Reshaping a nanobody against a Micromonosporaceae DUF1579 protein

The target is a DUF1579 domain-containing protein from Micromonosporaceae: MAQNDFDFFHGKWSVHNRRLTEDGWIEFPADCSVRGLVGGIGFVDEMTFPTLGSGGSTIGLYDSNRGLWAHYWVSTRDGVLQPPVFGTSAGEFYGDDEVDGKPVKVRYLWDVHSNDAFRWEQAFSSDGELTWETNWVMEFSRIV

The starting nanobody, numbered sequentially rather than by an antibody scheme: EVQLVESGGGLVQAGGSLRLSCVASGITISGHIMAWYRQPPGNERDWVATIIRSSISYADSVKGRFTVSRDNAKNTLYLQMNSLEPEDTATYYCWDFRRNIWGQGTLVTVSS

A model of the two together, with the target as the first chain:
């Protein structure tokens, strides 16, 4: 069933981050804990970035009436739930974002290697999805 | 004005195939979330399939038999229906997520 597409994500993860900043790529660790929601309708994760002093959560929800996953992000820096990105079981998610007040398109890619390892990528497009610039990569390794 | 117009419905015997078209005007469907739904006689509208960019999601009841595709040059969404069964009998609708716009529907009747 499509609502089980992210059941592999349940549990605890050690995460290696690479993120593009104005000063170039930086690397940092994260810890991630994921649980399923009641009724099997999705998941919630809690992620911390110990070296940055911040964190956030993603709520993933499956809408069986539209055949879509919606992934919602909230950061500890402001506590504001962001509009979702949408995707399917294929692991490609799309949404809208902005950089310095200018609209961009956002893409997430979930590249699942096994039950114990996967990669997540974020990319922006400023040319209507013709080209994508990856600006965040997370490598997940399951703990225990 | 935004419009979605379905066509290609008709009477077909079980095991047969049909291709439905949904022609859009007033919007460019490239990159939009679009979907197919169907309403069996006397029943509520059921979800069939959704496309977002190149990713497609199918209802379990049609997976492996139905295929969605999109022709951006013709601004047209397609539903290829193979191995049709009597329970596929319904009015089929295309839907645009962004504007919550439906087409008028096209009737598919599958005889046993």
């Amino acid at each position: 069933m499509a609502q089980n597409d992210f059941d592999f994500f349940h549990g605890k993860w050690s995460v290696h981050n690479r993120r593009l900043t104005e000063d170039g790529w930086i690397e940092f660790p994260a810890d991630c804990s994921v649980r399923g929601l009641v009724g099997g309708i999705g998941f919630v994760d809690e992620m911390t970035f110990p070296t940055l002093g911040s964190g956030g959560s993603t709520i993933g929800l499956y809408d069986s009436n539209r055949g879509l996953w919606a992934h919602y992000w909230v950061s500890t820096r402001d506590g504001v739930l962001q509009p979702p990105v949408f995707g399917t079981s294929a692991g490609e998610f799309y949404g809208d974002d902005e950089v310095d007040g200018k609209p961009v398109k956002v893409r997430y890619l979930w590249d699942v290697h096994s039950n114990d390892a996967f990669r997540w990528e974020q990319a922006f497009s400023s040319d209507g999805e013709l080209t994508w610039e990856t600006n965040w990569v997370m490598e997940f390794s399951r703990i225990v | 004005e935004v419009q979605l117009v379905e066509s290609g419905g008709g009477l077909v015997q079980a095991g047969g195939s049909l291709r439905l078209s949904c022609v859009a005007s007033g919007i460019t469907i490239s990159g939009h979330i679009m979907a197919w739904y169907r309403q069996p006689p006397g029943n509520e509208r059921d979800w069939v399939a959704t496309i977002i960019r190149s990713s497609i999601s199918y209802a379990d009841s049609v997976k492996g038999r139905f295929t969605v595709s999109r022709d951006n040059a013709k601004n047209t969404l397609y539903l290829q229906m193979n191995s049709l069964e009597p329970e596929d009998t319904a009015t089929y609708y295309c839907w645009d997520f962004r504007r919550n716009i439906w087409g008028q529907g096209t009737l598919v009747t599958v005889s046993s």

All structures and binding changes here come from a computer model's assessment of each interface, not from measurements.

What happens when T50W puts a tryptophan into the nanobody's CDR2 loop?

Prediction: The mutant ranks far lower than the starting design. T50 hydrogen-bonds to the backbone of the target's R66 and rests against its L68. With tryptophan there, the model cannot place the nanobody reliably, plausibly because the large ring does not fit where threonine does.

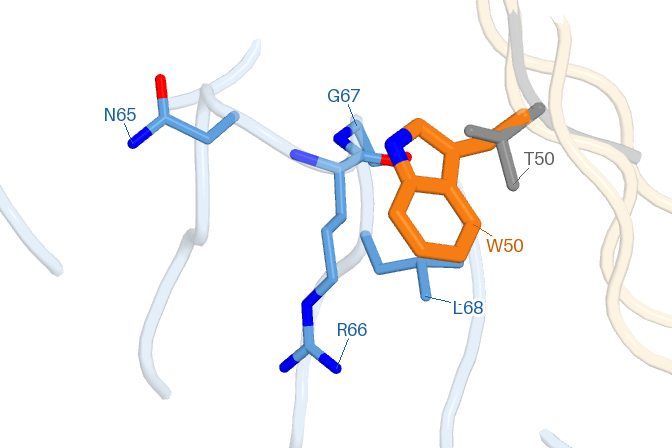
T50W overlaid on the starting pose near target N65, R66, G67 and L68, with the old side chain in gray, the new one in orange and the target's residues in blue. Each close-up shows one of several predicted models, with close polar atoms joined by dashes; the text goes by what most predictions agree on, which may be fewer bonds.

How does I56T, a smaller and more polar side chain in CDR2, compare?

Prediction: The ranking hardly moves. Isoleucine and threonine both only graze the target's T88, so this side chain probably contributes little. The starting design remains the parent, the best design so far and the one on which each mutant is built.

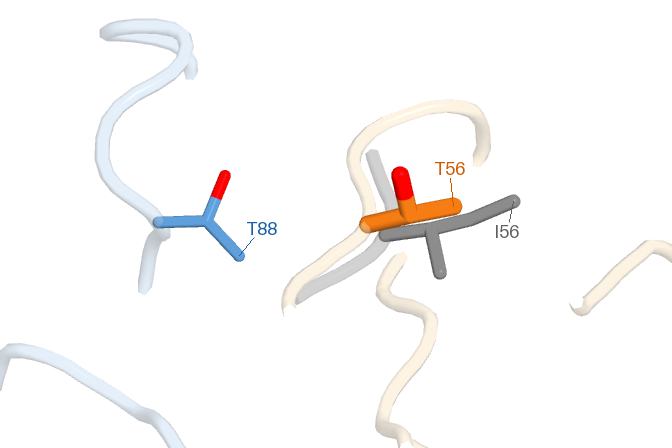
I56T beside target T88.

What does F97D do, trading an aromatic ring in CDR3 for a negative charge?

Prediction: The modelled interaction stays about as strong. F97 lies against the target's R66 and F86, whereas aspartate gives up that packing and forms a salt bridge with R66. One kind of contact seems to compensate for the other, and the parent keeps F97.

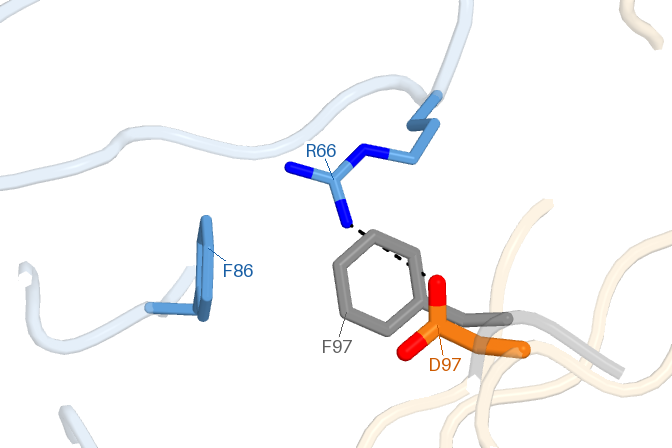
F97D with target R66 and F86.

Does adding a side chain in CDR1 with G31T make a difference?

Prediction: This mutant ranks better and becomes the parent. Neither glycine nor threonine holds a steady contact with the target in this comparison, and the nanobody's S57 loses its packing against target T88. The contacts do not explain the gain, though threonine may make the loop less flexible.

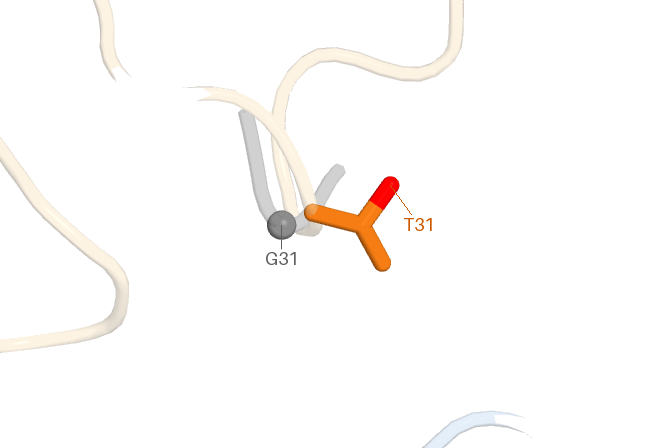
G31T, with no target residue near enough to be drawn.

What about I33V, which trims one carbon from a CDR1 side chain?

Prediction: It ranks far worse than the parent. I33 sits against the target's hydrophobic L68 and F86, and with valine the model finds no dependable binding arrangement. Isoleucine's full length may be needed to reach this patch.

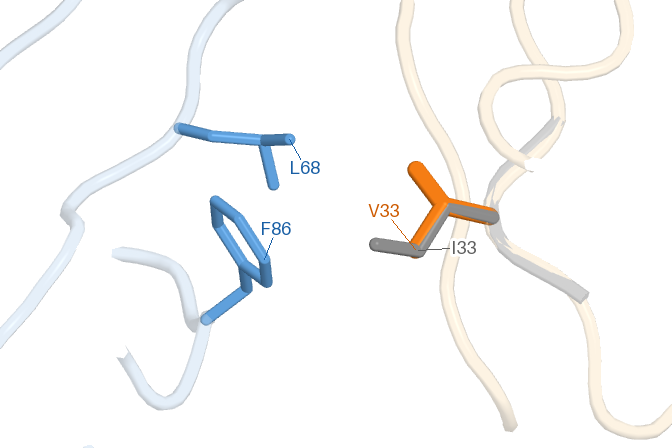
I33V overlaid on the parent's pose, with target L68 and F86.

How does the nanobody respond when T50G removes that CDR2 side chain altogether?

Prediction: The ranking falls steeply. The model no longer settles on a complex, and glycine has nothing to replace threonine's hydrogen bond to the target's R66 backbone or its packing against L68. Since tryptophan also fares badly, the site appears to suit a small side chain that can do both jobs.

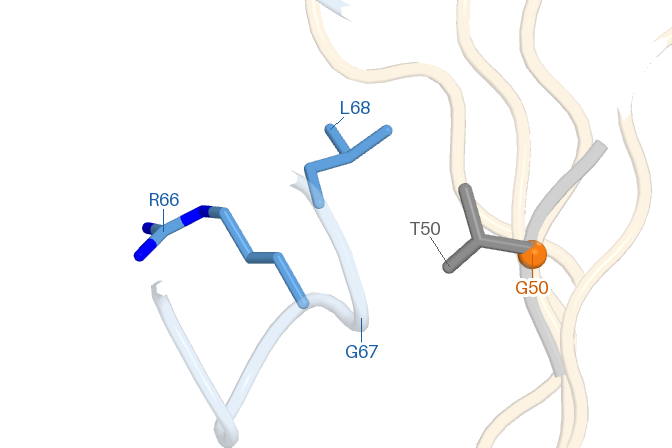
T50G overlaid on the parent's pose, with target R66, G67 and L68.

What follows from shortening a CDR2 isoleucine with I52V?

Prediction: The modelled interaction gets stronger. I52 touches the target's F86 and Y94, while valine keeps Y94 and meets T88 instead of F86. The nanobody's F97 also picks up target L68, so the smaller residue may let the surfaces settle together more closely. I52V joins G31T in the parent.

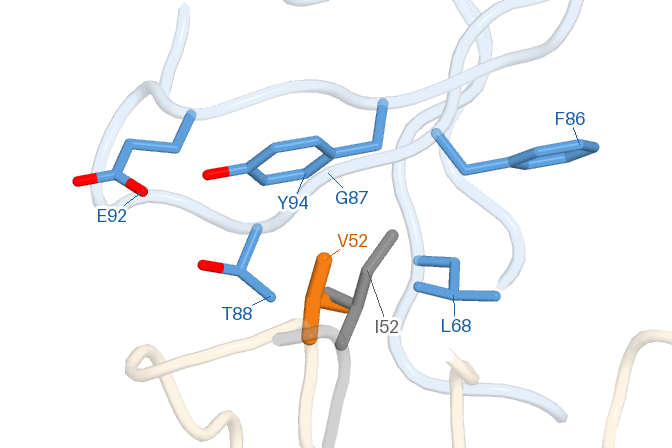
I52V among target L68, F86, G87, T88, E92 and Y94.

How does F97I, a branched hydrophobic replacement in CDR3, fare?

Prediction: The mutant ranks much lower. In this parent, F97 spans the target's R66, L68 and F86, but isoleucine reaches only L68. New contacts from nanobody S55 to target T88 and from nanobody R98 to target G95 evidently do not make up for that. The earlier tolerance of aspartate suggests that losing R66 is an important part of the cost.

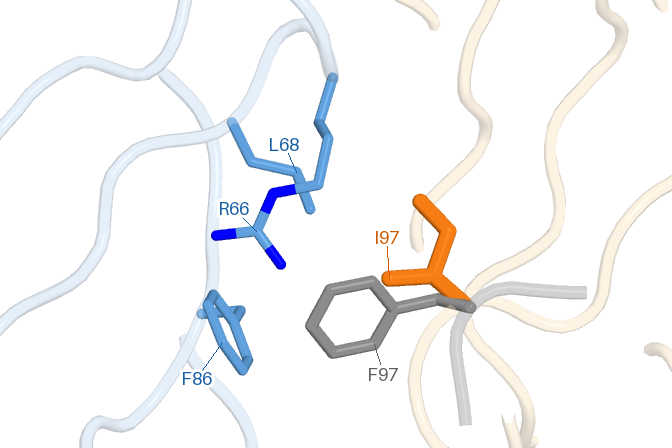
F97I with target R66, L68 and F86.

What if W95P puts a proline at the start of CDR3?

Prediction: This weakens the modelled interaction. W95 leans on the target's R66, while proline makes no lasting target contact, and the nanobody's F97 loses target F86 too. Aromatic rings pair well with arginine, and proline may also alter the loop's shape.

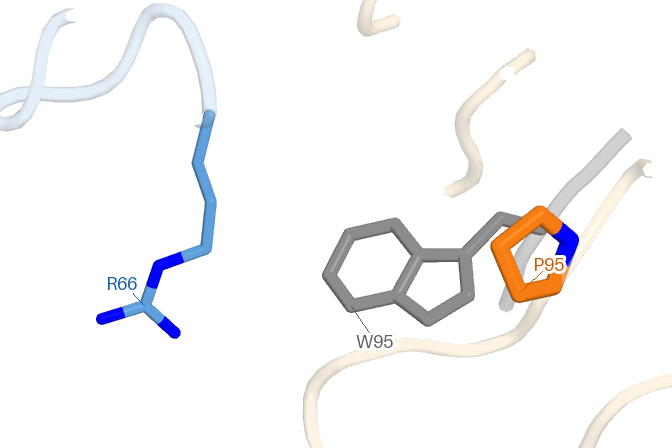
W95P beside target R66.

What does reversing a CDR2 charge with R53E do?

Prediction: The result ranks far below the parent. R53 lies against the target's Y94 and forms a salt bridge with its E129. Glutamate still touches Y94, but it loses the bridge and presses against target E92, where the like charges probably repel.

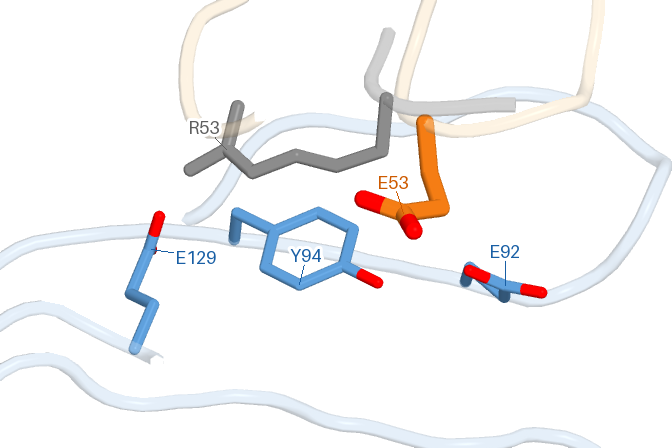
R53E with target E92, Y94 and E129.

Does it matter if F97Y adds a hydroxyl to the CDR3 ring?

Prediction: The mutant ranks worse. Tyrosine retains the target's R66 and F86 but loses L68, perhaps because the ring shifts to accommodate its polar tip. The penalty is smaller than with isoleucine, which fits the idea that contact with R66 counts.

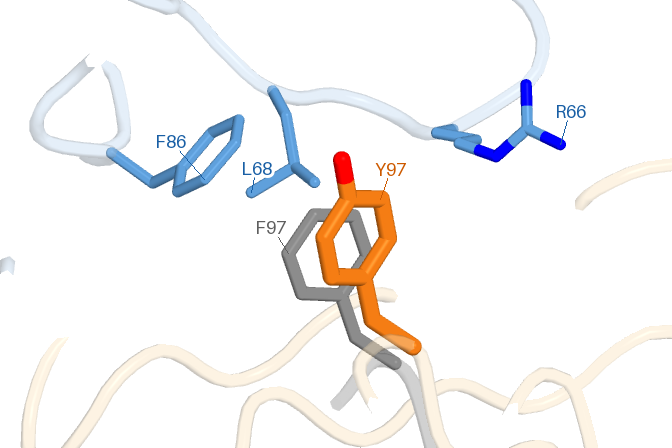
F97Y with target R66, L68 and F86.

What comes of S57L, which swaps a small polar CDR2 residue for a larger hydrophobic one?

Prediction: It ranks much worse. S57 hydrogen-bonds to the backbone of the target's G67, which a leucine side chain cannot do. The mutant's placement is uncertain, so the missing bond and the added bulk are both possible causes.

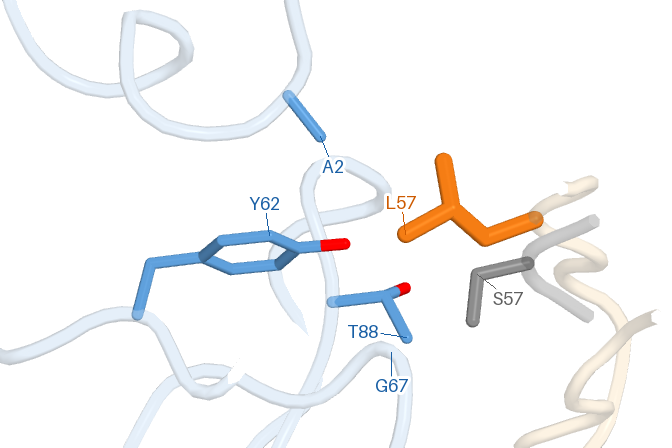
S57L overlaid on the parent's pose, with target A2, Y62, G67 and T88.

How does a different aromatic in CDR3, W95Y, compare?

Prediction: The modelled interaction gets weaker. Like proline, tyrosine does not maintain tryptophan's contact with the target's R66. Elsewhere, nanobody R53 gains a hydrogen bond to target Y94, and nanobody R98 gains one to the target's G95 backbone plus a salt bridge with its E129. Tryptophan's broad ring against R66 seems to be worth more than these additions.

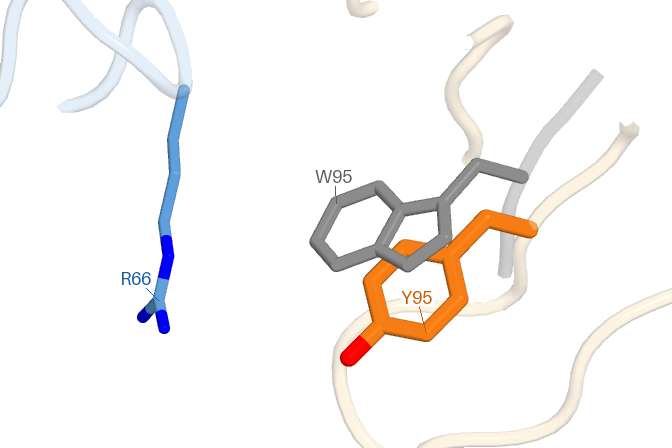
W95Y beside target R66.

What happens when R53H brings histidine into CDR2?

Prediction: The mutant ranks about level with the parent, which keeps R53. Histidine still rests on the target's Y94 and replaces the salt bridge to E129 with a hydrogen bond. A polar link to E129 may therefore be enough, even without a full positive charge.

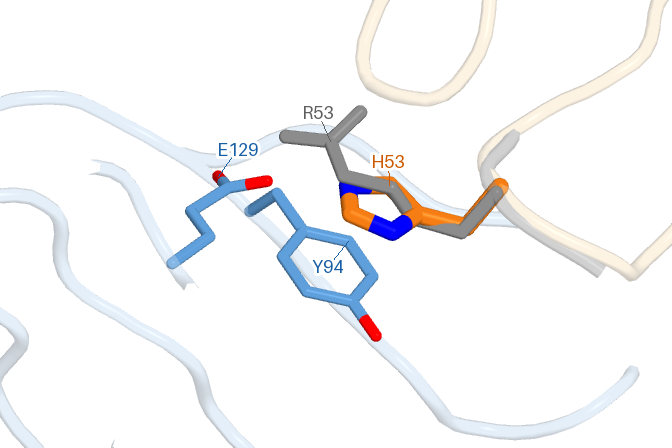
R53H with target Y94 and E129.

And what about a hydrophobic replacement at the same position, R53I?

Prediction: Here the modelled interaction becomes far weaker. Isoleucine preserves the packing against target Y94, and nanobody V52 gains a contact with target G87, but the link to E129 is gone. Alongside glutamate and histidine, this suggests that touching Y94 is insufficient without a bond to E129.

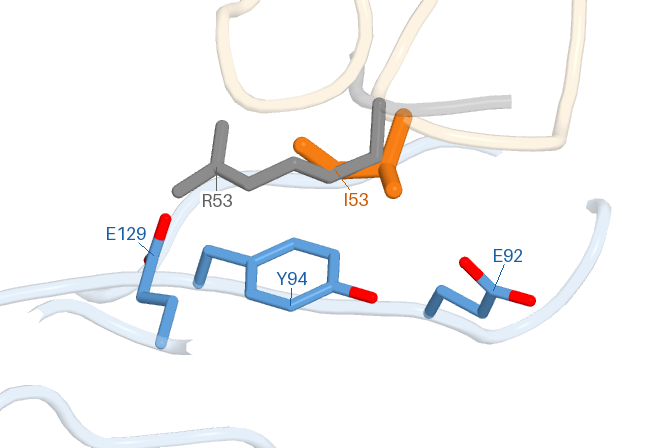
R53I with target E92, Y94 and E129.

What is the effect of R98D, a charge reversal in CDR3?

Prediction: This mutant ranks higher. R98 forms a salt bridge with the target's D96 but also sits close to its positively charged K105. Aspartate has no persistent target contact, so the gain may come from relieving that repulsion, even at the price of the bridge. The parent now carries G31T, I52V and R98D.

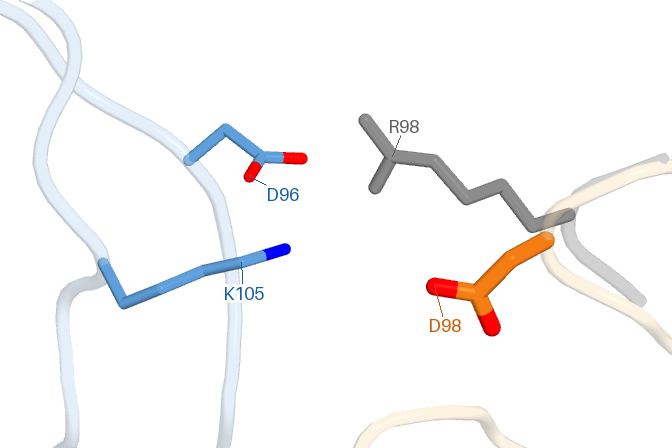
R98D with target D96 and K105.

How does S57Y, which puts this CDR2 hydroxyl on an aromatic ring, fare?

Prediction: The ranking drops sharply. As with leucine, the model cannot position the nanobody with confidence. Tyrosine's hydroxyl probably lies too far out to reproduce serine's bond to the target's G67 backbone, and the ring may crowd the site.

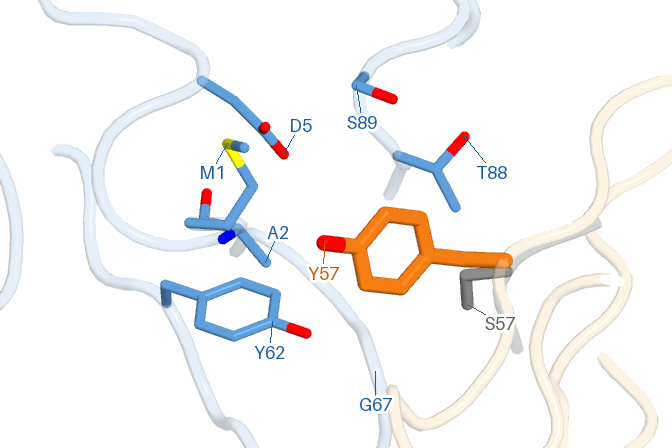
S57Y overlaid on the parent's pose, with target residues including Y62, G67 and T88.

What does R53E do in CDR2 now that the parent carries R98D?

Prediction: It again ranks far worse. Glutamate stays against the target's Y94, but arginine's salt bridge gives way to a negative charge close to E129. The nearby acid differs from the earlier R53E mutant, yet both results point to a region that disfavors negative charge.

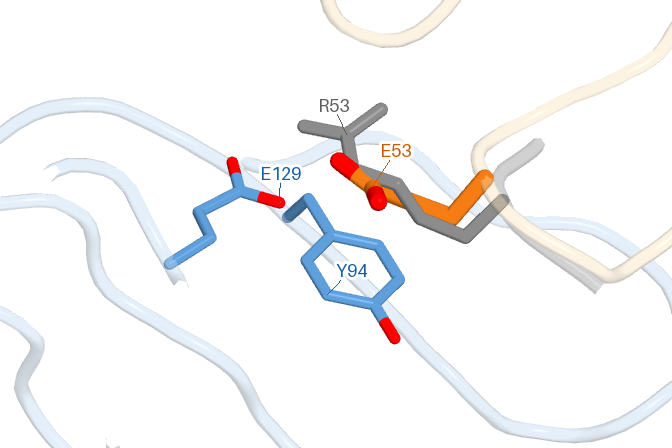
R53E with target Y94 and E129.

The best design combines G31T, I52V and R98D. It ranks far better than the starting nanobody, and its interface is predicted with confidence.

Its sequence is: EVQLVESGGGLVQAGGSLRLSCVASGITISTHIMAWYRQPPGNERDWVATIVRSSISYADSVKGRFTVSRDNAKNTLYLQMNSLEPEDTATYYCWDFDRNIWGQGTLVTVSS

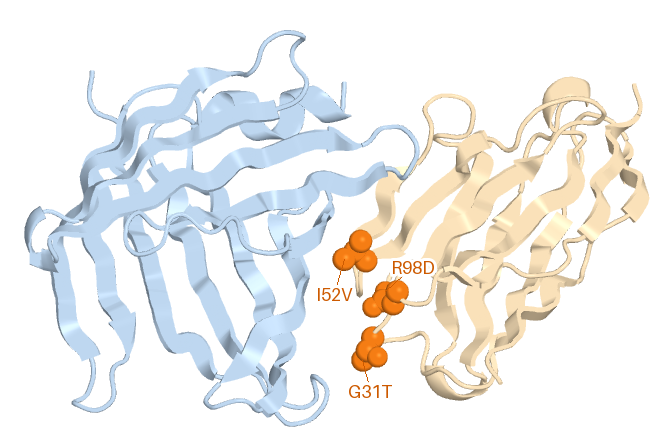
The whole final complex, with the target in pale blue, the nanobody in pale orange and the side chains changed by G31T, I52V and R98D as orange spheres.

The predictions favor a binder that holds the target's N65 to L68 stretch through its backbone. The nanobody's framework residues Y37 and W47, neither of them varied, hydrogen-bond to N65 and R66, while T50 and S57 in CDR2 bond to R66 and G67. Small hydroxyl-bearing side chains appear to suit those CDR2 positions. Bulk at either one, or glycine at 50, is strongly disfavored.

Around those bonds, the predictions favor closely fitted packing: I33 against the target's L68 and F86, W95 against its R66, and F97 across all three. Aspartate is tolerated at 97 in the starting design, where it pairs with R66, but seemingly mild replacements such as I33V, W95Y and F97Y all rank lower, as does F97I. At 52, the smaller valine is preferred, lying against target G87, T88 and Y94 in the final model, where nanobody S55 also hydrogen-bonds to T88.

At binder position 53, the predictions favor arginine or histidine, which can rest on target Y94 while bonding to E129, over an acidic or purely hydrophobic residue. Threonine is preferred to glycine at 31 and touches target E129 in the final model, though that contact is not steady when it is introduced. At binder position 98, aspartate ranks above arginine, which suggests keeping positive charge away from the target's K105.